Client: My target is the UPF0215 protein NEQ431 from Nanoarchaeum equitans: MKKFARFIGIDDGYFVRNVHKKTKLIGAITKHTILDGVLSREITIDGDDVSEKIIDMIKNSNHYYQIRGIILYGITFAGFNIADVELIYKNLGLPIIIVMERPPKDIFYKAIEKYKPNGIELIKKAGPIYKTKTPFGYTYYQVYGIDKDTASNIINNLAIVSKIPEPARVAHMIARGVTKGDSSKPRAGGDSNPGPAG

My starting binder is an antibody Fv: VH: QVQLQESGPGLVKPSETLSLTCTVSGDSINDYYVHWVRQAPGKGLEWLGYIYYTGITEYNTPFTSRLTISVDTSKNQFSLKLSSVTAADTAVYYCARDEQTSEYGSGDIFEGYFDYWGQGTLVTVSS VL: EIVLTQSPDFQSVTPKEKVTITCRASQSIGSYIHWYQQKPDQSPKLLIKYASESFHGIPSRFSGSGSGTDFTLTINSLEAEDAATYYCQQAQSWPYTFGQGTKLEIK

Predicted complex (target, then binder):
Amino acid sequence: MKKFARFIGIDDGYFVRNVHKKTKLIGAITKHTILDGVLSREITIDGDDVSEKIIDMIKNSNHYYQIRGIILYGITFAGFNIADVELIYKNLGLPIIIVMERPPKDIFYKAIEKYKPNGIELIKKAGPIYKTKTPFGYTYYQVYGIDKDTASNIINNLAIVSKIPEPARVAHMIARGVTKGDSSKPRAGGDSNPGPAG
Amino acid sequence: QVQLQESGPGLVKPSETLSLTCTVSGDSINDYYVHWVRQAPGKGLEWLGYIYYTGITEYNTPFTSRLTISVDTSKNQFSLKLSSVTAADTAVYYCARDEQTSEYGSGDIFEGYFDYWGQGTLVTVSS
Amino acid sequence: EIVLTQSPDFQSVTPKEKVTITCRASQSIGSYIHWYQQKPDQSPKLLIKYASESFHGIPSRFSGSGSGTDFTLTINSLEAEDAATYYCQQAQSWPYTFGQGTKLEIK
């Protein structure tokens, strides 16, 4: 891994169904672990537009040719808006790592079958779930366009304050900050790691 | 502060319908998953089902023919109806919140644990 | 449906002792298990989520461990206020299920 490799972490913001039709999609670009840029778009809650918005956001940025990989915080965005890793890879030529704190429950897959059945094929494209040990516990991940061992090294190089790599962690904080007004709410797993005030 | 409070008749005759309301105060019910859990006197906890504020439901298998869970978003209320009751349906009935899971890391729709519970209401089925 | 079996059903315990409660799942549930405390005439209170993550405001003497099918709730130095019934709950698949409960009494 080059010392100054750039990665973009991607996450969506807070939303309320029946109130909001859209929420923010945030890309956080890091040079190693230092924030170097922020990109934003809007995506449709429970929609089908997240893949095209990821492609558009990255391809039309000044950072496109410097970014070496995409780190998605989960495969679902704004509820049931599901990333198509094959489409994203085809259009951007960038490896994709999907990171998770825990493997999905059986009820997640049943909900996709019931509510968003066309999403099952998108989930299958992301392949098997691997795990890697970090100083902060096990991180679960999927890969597209990159082997699992290289992805494990990237995760460990970028996981400096939590088991979630910095690009995705920072994207999460920004997305909550701009949509909820305060990024200090606890991540999943409690309030033990509140973010800095705005 | 979020508070959940169950209300409804404490006595129901056999073969009739048990009807309860869970009122949420201190927050909007948008993005709420509300579950109903009951506890027969001296017994353990039994999950009945849930509703999402949009109307999506899931029921425990023994109750699918008798149970209806509904929502009235204009009143910040969730409701439970259990038809054809018997003495076996005598229990304390709780509503409980299952917060929407982070879409950021797990792909899950909700957390799967109950962080807020109502106080519970005893319903006795007796002639 | 996933059956959760707790052990023991009942335990009379002395203050300051270590107490261990087990929960065994009929099939693998990963780490999707949660622990609750219920005192008489009260609603359950969440103690531990995701097998081992302490809920906020819970005393540090409560801890959880395990993955797959075998899980443990530990109270490292029992206090009198810990007299209650304890339940495990799985959230891996529908229907959600609870263990039958473990009642702790002081003495």

Where do they meet?

Consultant: All binding effects and structures here are computed predictions, not measurements. HC and LC mark the binder's heavy and light chains, each numbered sequentially. The HC meets the target loop around Arg17 and the helix carrying Lys114, while both chains engage the target stretch from Arg102 to Ile107.

Client: Would asparagine in place of HC Asp27 make binding worse or better?

Consultant: Neither, by prediction. Neither side chain keeps a steady target contact from this CDR-H1 position. The binder shifts and gains contacts elsewhere, including a salt bridge from HC Glu99 to target Lys185, without net benefit. The start remains the parent sequence.

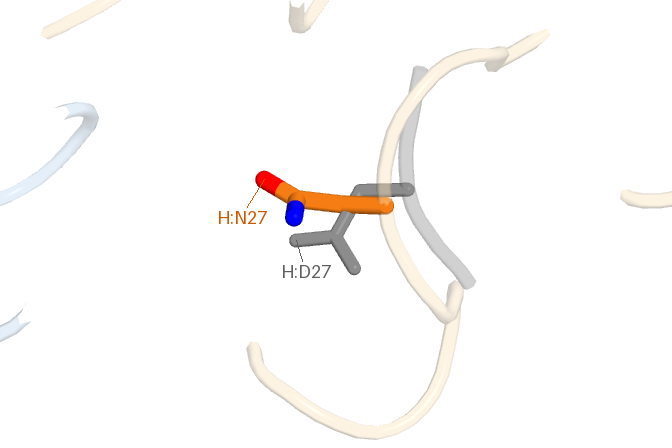
Asparagine (orange) in place of HC Asp27 (gray); target residues, blue in close-ups, are too distant to appear. Each close-up shows one of several predicted models, with close polar atoms joined by dashes; the discussion ignores those that don't recur across predictions.

Client: With tyrosine in place of HC Asp27, does it bind more or less avidly?

Consultant: Far more avidly, the prediction says, and this becomes the parent sequence. Tyrosine has no steady target contact either, so the effect is probably indirect. In the shifted pose, HC Asp31 forms a salt bridge with target Lys180, while HC Tyr52 and HC Ile56 ease away from target Arg17 and Tyr115.

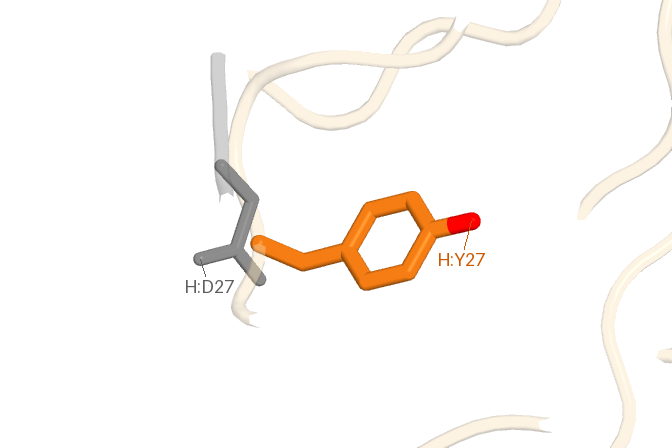
Tyrosine in place of HC Asp27, with the old binder laid onto the new pose and no target residue within range.

Client: Does methionine in place of LC Glu53 weaken or strengthen binding?

Consultant: It sharply weakens predicted binding, so the parent sequence stays. This CDR-L2 glutamate forms a salt bridge with target Arg102, which neutral methionine cannot supply. Losing that charge pair is the likely cause, though the variant has no reliable pose to inspect.

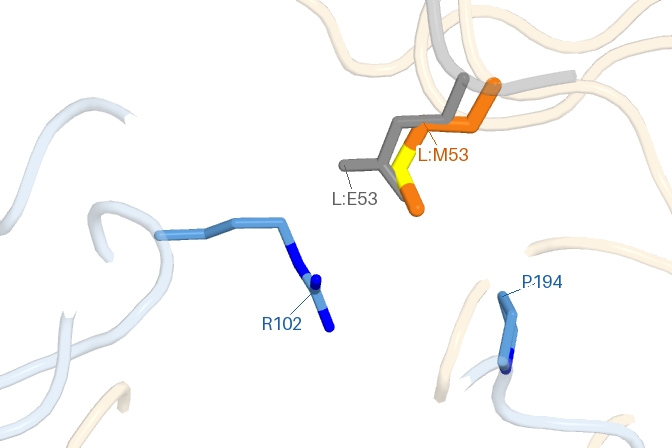
Methionine in place of LC Glu53, with target Arg102 and Pro194.

Client: Is binding diminished with glutamine in place of HC Ser102?

Consultant: No, it is predicted to be about the same. This CDR-H3 serine only grazes target His172 and Lys185, whereas the longer glutamine rests against target Tyr14. The pose shifts and adds packing elsewhere, but brings no advantage, and the edit is dropped.

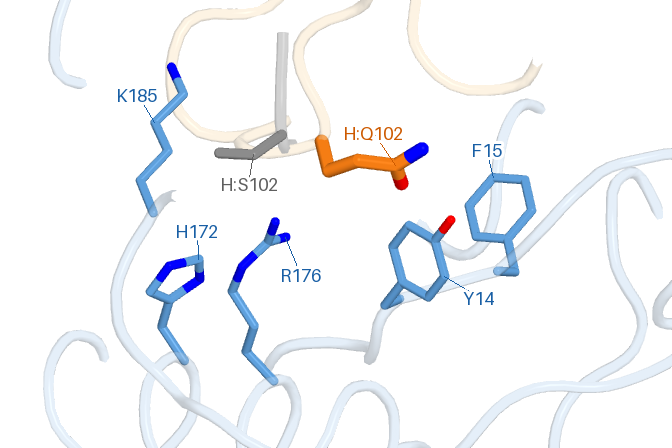
Glutamine in place of HC Ser102, with target Tyr14, Phe15, His172, Arg176 and Lys185.

Client: Would glutamine in place of HC Gly26 make binding worse or better?

Consultant: Far worse, as modelled, so glycine stays. Neither residue holds onto the target, but the binder moves, breaking the bridge from HC Asp31 to target Lys180 and the backbone hydrogen bond from LC Gln92 to target Ile107. Glycine may permit a CDR-H1 backbone shape that glutamine strains.

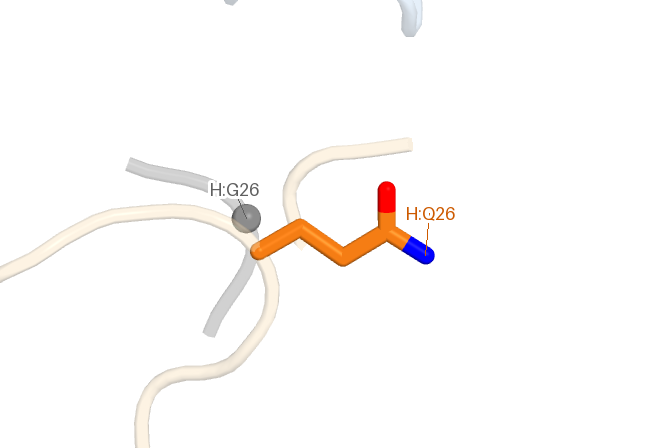
Glutamine in place of HC Gly26, with the old binder laid onto the new pose and no target residue within range.

Client: With methionine in place of LC Ala91 and asparagine in place of LC Gln92, is binding more or less avid?

Consultant: Much less avid, by prediction, and the pair is set aside. In the parent sequence's CDR-L3, the alanine brushes target Lys105 and Ile107, and the glutamine bonds backbone to backbone with target Asp106 and Ile107. The variant cannot be placed confidently. Methionine might crowd that close approach, but this round alone cannot separate the edits.

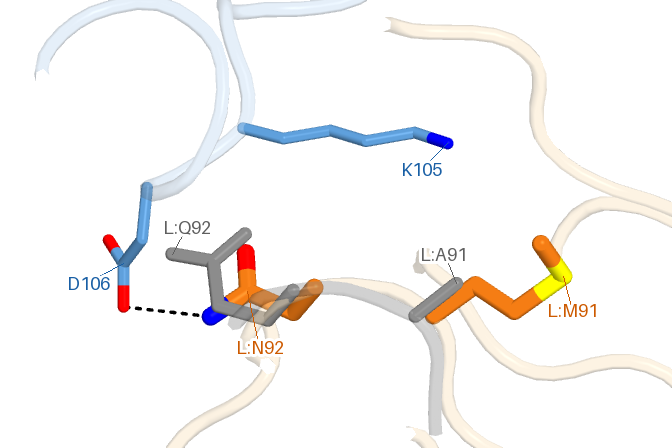
Methionine in place of LC Ala91 and asparagine in place of LC Gln92, with target Lys105 and Asp106.

Client: Do glutamine in place of HC Tyr52 and histidine in place of HC Arg97 weaken or strengthen binding?

Consultant: Together they weaken computed binding, so neither is kept. HC position 52 only skims target Arg17 either way. The arginine lightly touches target Ala188 through Gly190, while histidine makes no lasting contact. The pose shifts and HC Asp31 again loses target Lys180; either edit could be responsible.

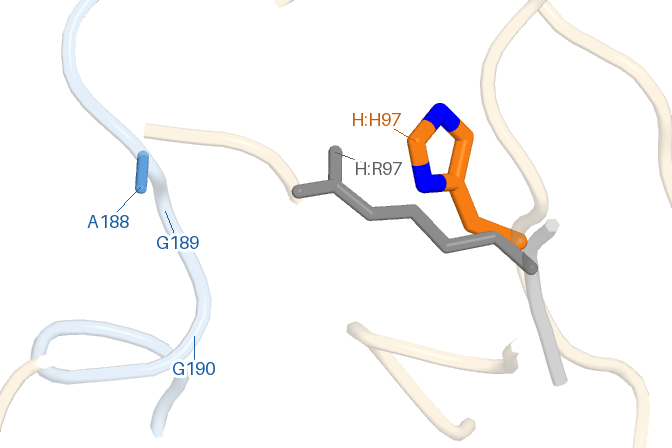
Histidine in place of HC Arg97, with target Ala188, Gly189 and Gly190.

Client: Is binding diminished with serine in place of LC Ala91 and asparagine in place of LC Gln92?

Consultant: No, predicted binding is enhanced, and both edits join the parent sequence. Serine, like alanine, just brushes target Lys105 and Ile107. Asparagine preserves the backbone pairing and trades glutamine's packing against target Asp106 for a further hydrogen bond to that residue's backbone. Neither edit alone can claim the gain. However, the earlier pair differs only in having methionine at LC position 91, which suggests there is little room there.

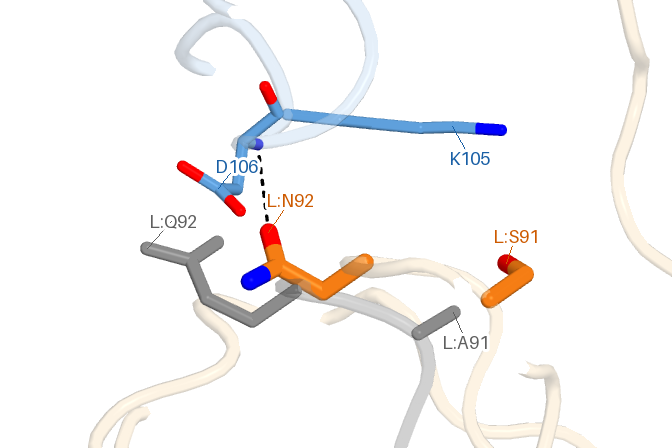
Serine in place of LC Ala91 and asparagine in place of LC Gln92, with target Lys105 and Asp106.

Client: Would lysine in place of HC Arg97 make binding worse or better?

Consultant: Worse, in the prediction, so arginine stays. It has no steady target contact in this parent sequence, while lysine settles against target Ala188. But the shifted binder loses salt bridges from HC Asp31 to target Lys180 and from HC Glu103 to target Arg102. Positive charge alone seems insufficient; arginine may brace the base of CDR-H3.

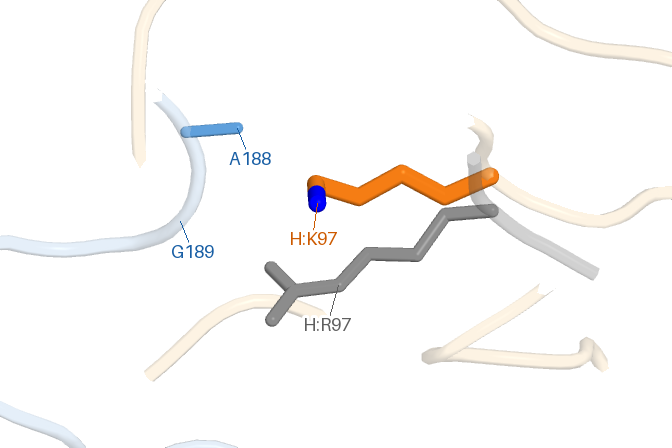
Lysine in place of HC Arg97, with target Ala188 and Gly189.

Client: With glutamine in place of HC Ser102, does the current parent sequence bind more or less avidly?

Consultant: Apparently neither; modelled binding looks unchanged, and serine stays. Here serine grazes target Arg176, and glutamine again reaches target Tyr14. HC Glu58 gains a salt bridge to target Lys114 while HC Glu103 loses its bridge to target Arg102, perhaps an even trade.

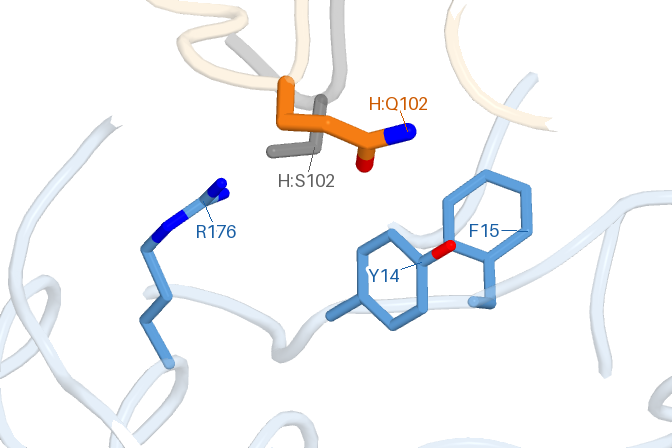
Glutamine in place of HC Ser102, with target Tyr14, Phe15 and Arg176.

Client: Does serine in place of HC Ile56 weaken or strengthen binding?

Consultant: It strengthens predicted binding and is carried forward. This CDR-H2 position is peripheral: isoleucine skims target Asn18, and serine skims target Tyr115. A smaller, polar residue may let its neighbours settle better. HC Tyr53 gains a hydrogen bond to the backbone of target Arg17, HC Glu58 pairs with target Lys114, and HC Phe110 leans on target Ile107.

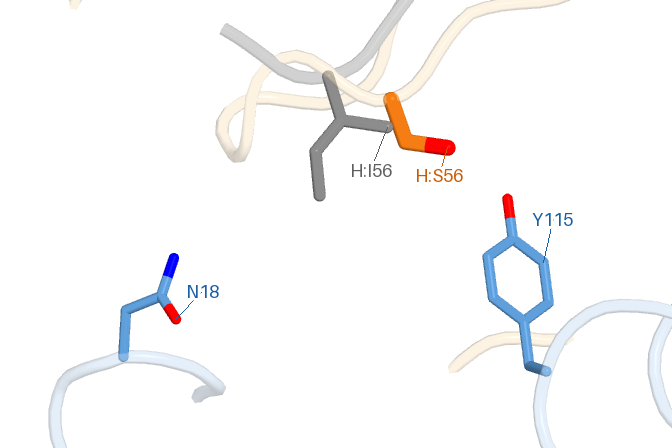
Serine in place of HC Ile56, with target Asn18 and Tyr115.

Client: Is binding diminished with isoleucine in place of LC Trp94?

Consultant: Yes, greatly diminished by prediction, so tryptophan stays. Its broad ring in CDR-L3 lies against target Ile107. Isoleucine is also hydrophobic but probably cannot cover the same surface; no dependable pose emerges to confirm that.

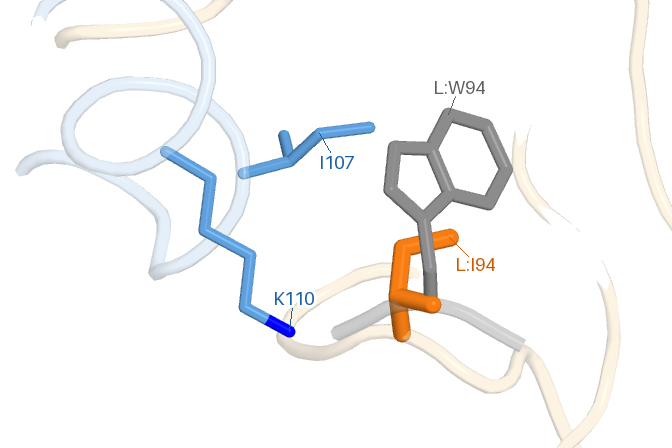
Isoleucine in place of LC Trp94, with target Ile107 and Lys110.

Client: Would histidine in place of HC Gly105 make binding worse or better?

Consultant: Neither, as computed, and the parent sequence stands. This CDR-H3 glycine sits loosely among target residues including Asp11, Tyr73 and Gly79. Histidine hydrogen-bonds to that aspartate and to the backbones of the other two. Meanwhile, HC Phe110 leaves target Ile107 and HC Glu111 loses its hydrogen bond to target Lys105, which may cancel the gains.

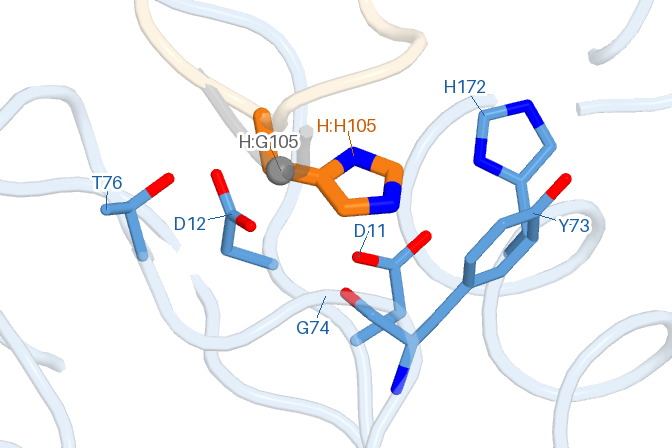
Histidine in place of HC Gly105, with target residues including Asp11, Asp12 and Tyr73.

Client: With aspartate in place of HC Ser56, is binding more or less avid?

Consultant: Apparently neither; predicted binding holds level, so serine stays. Both residues only graze target Tyr115. The shifted binder gains contacts with the target's C-terminal tail but loses salt bridges to target Arg102 and Lys185. Either small polar side chain seems acceptable.

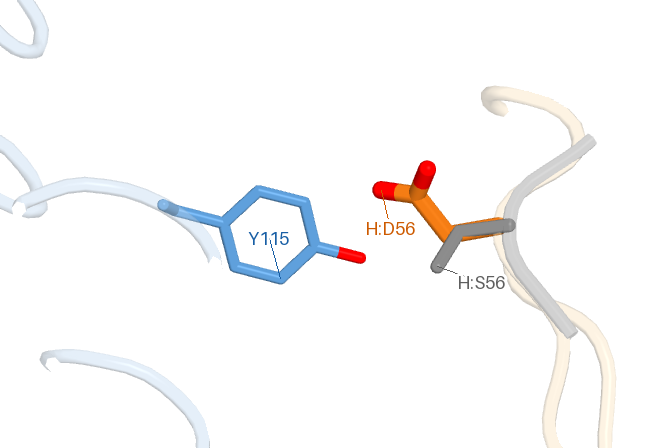
Aspartate in place of HC Ser56, with target Tyr115.

Client: Which design ranks best overall?

Consultant: The one with HC Tyr27, HC Ser56, LC Ser91 and LC Asn92. Its interface is confidently modelled, and it is predicted to bind far better than the start: VH: QVQLQESGPGLVKPSETLSLTCTVSGYSINDYYVHWVRQAPGKGLEWLGYIYYTGSTEYNTPFTSRLTISVDTSKNQFSLKLSSVTAADTAVYYCARDEQTSEYGSGDIFEGYFDYWGQGTLVTVSS VL: EIVLTQSPDFQSVTPKEKVTITCRASQSIGSYIHWYQQKPDQSPKLLIKYASESFHGIPSRFSGSGSGTDFTLTINSLEAEDAATYYCQQSNSWPYTFGQGTKLEIK

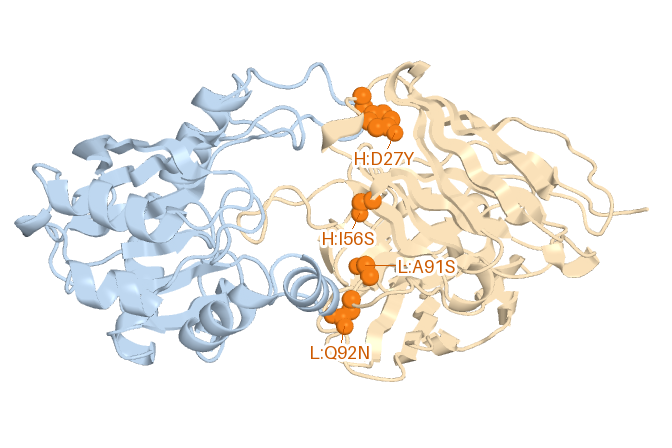
The final complex, with the target pale blue, the binder pale orange and side chains that differ from the start as orange spheres.

Client: What does this target want from a binder?

Consultant: The predictions favor acidic and aromatic partners for its stretch from Arg102 to Ile107. LC Glu53 and HC Glu103 pair with target Arg102, flanked by LC Tyr32 and LC Tyr50. The rings of LC Trp94, LC Tyr96 and HC Phe110 cover target Ile107, while LC Asn92, beside a small LC Ser91, bonds to the target backbone. Further out, HC Asp31, HC Glu58 and HC Asp108 meet target Lys180, Lys114 and Arg17, respectively.

They also favor HC Gly26, HC Tyr27, HC Arg97 and a small polar residue at HC position 56, probably for how these seat the binder. They argue against losing the acid at LC position 53, adding bulk at LC position 91, removing the ring at LC position 94, or gaining new contacts at the expense of established salt bridges.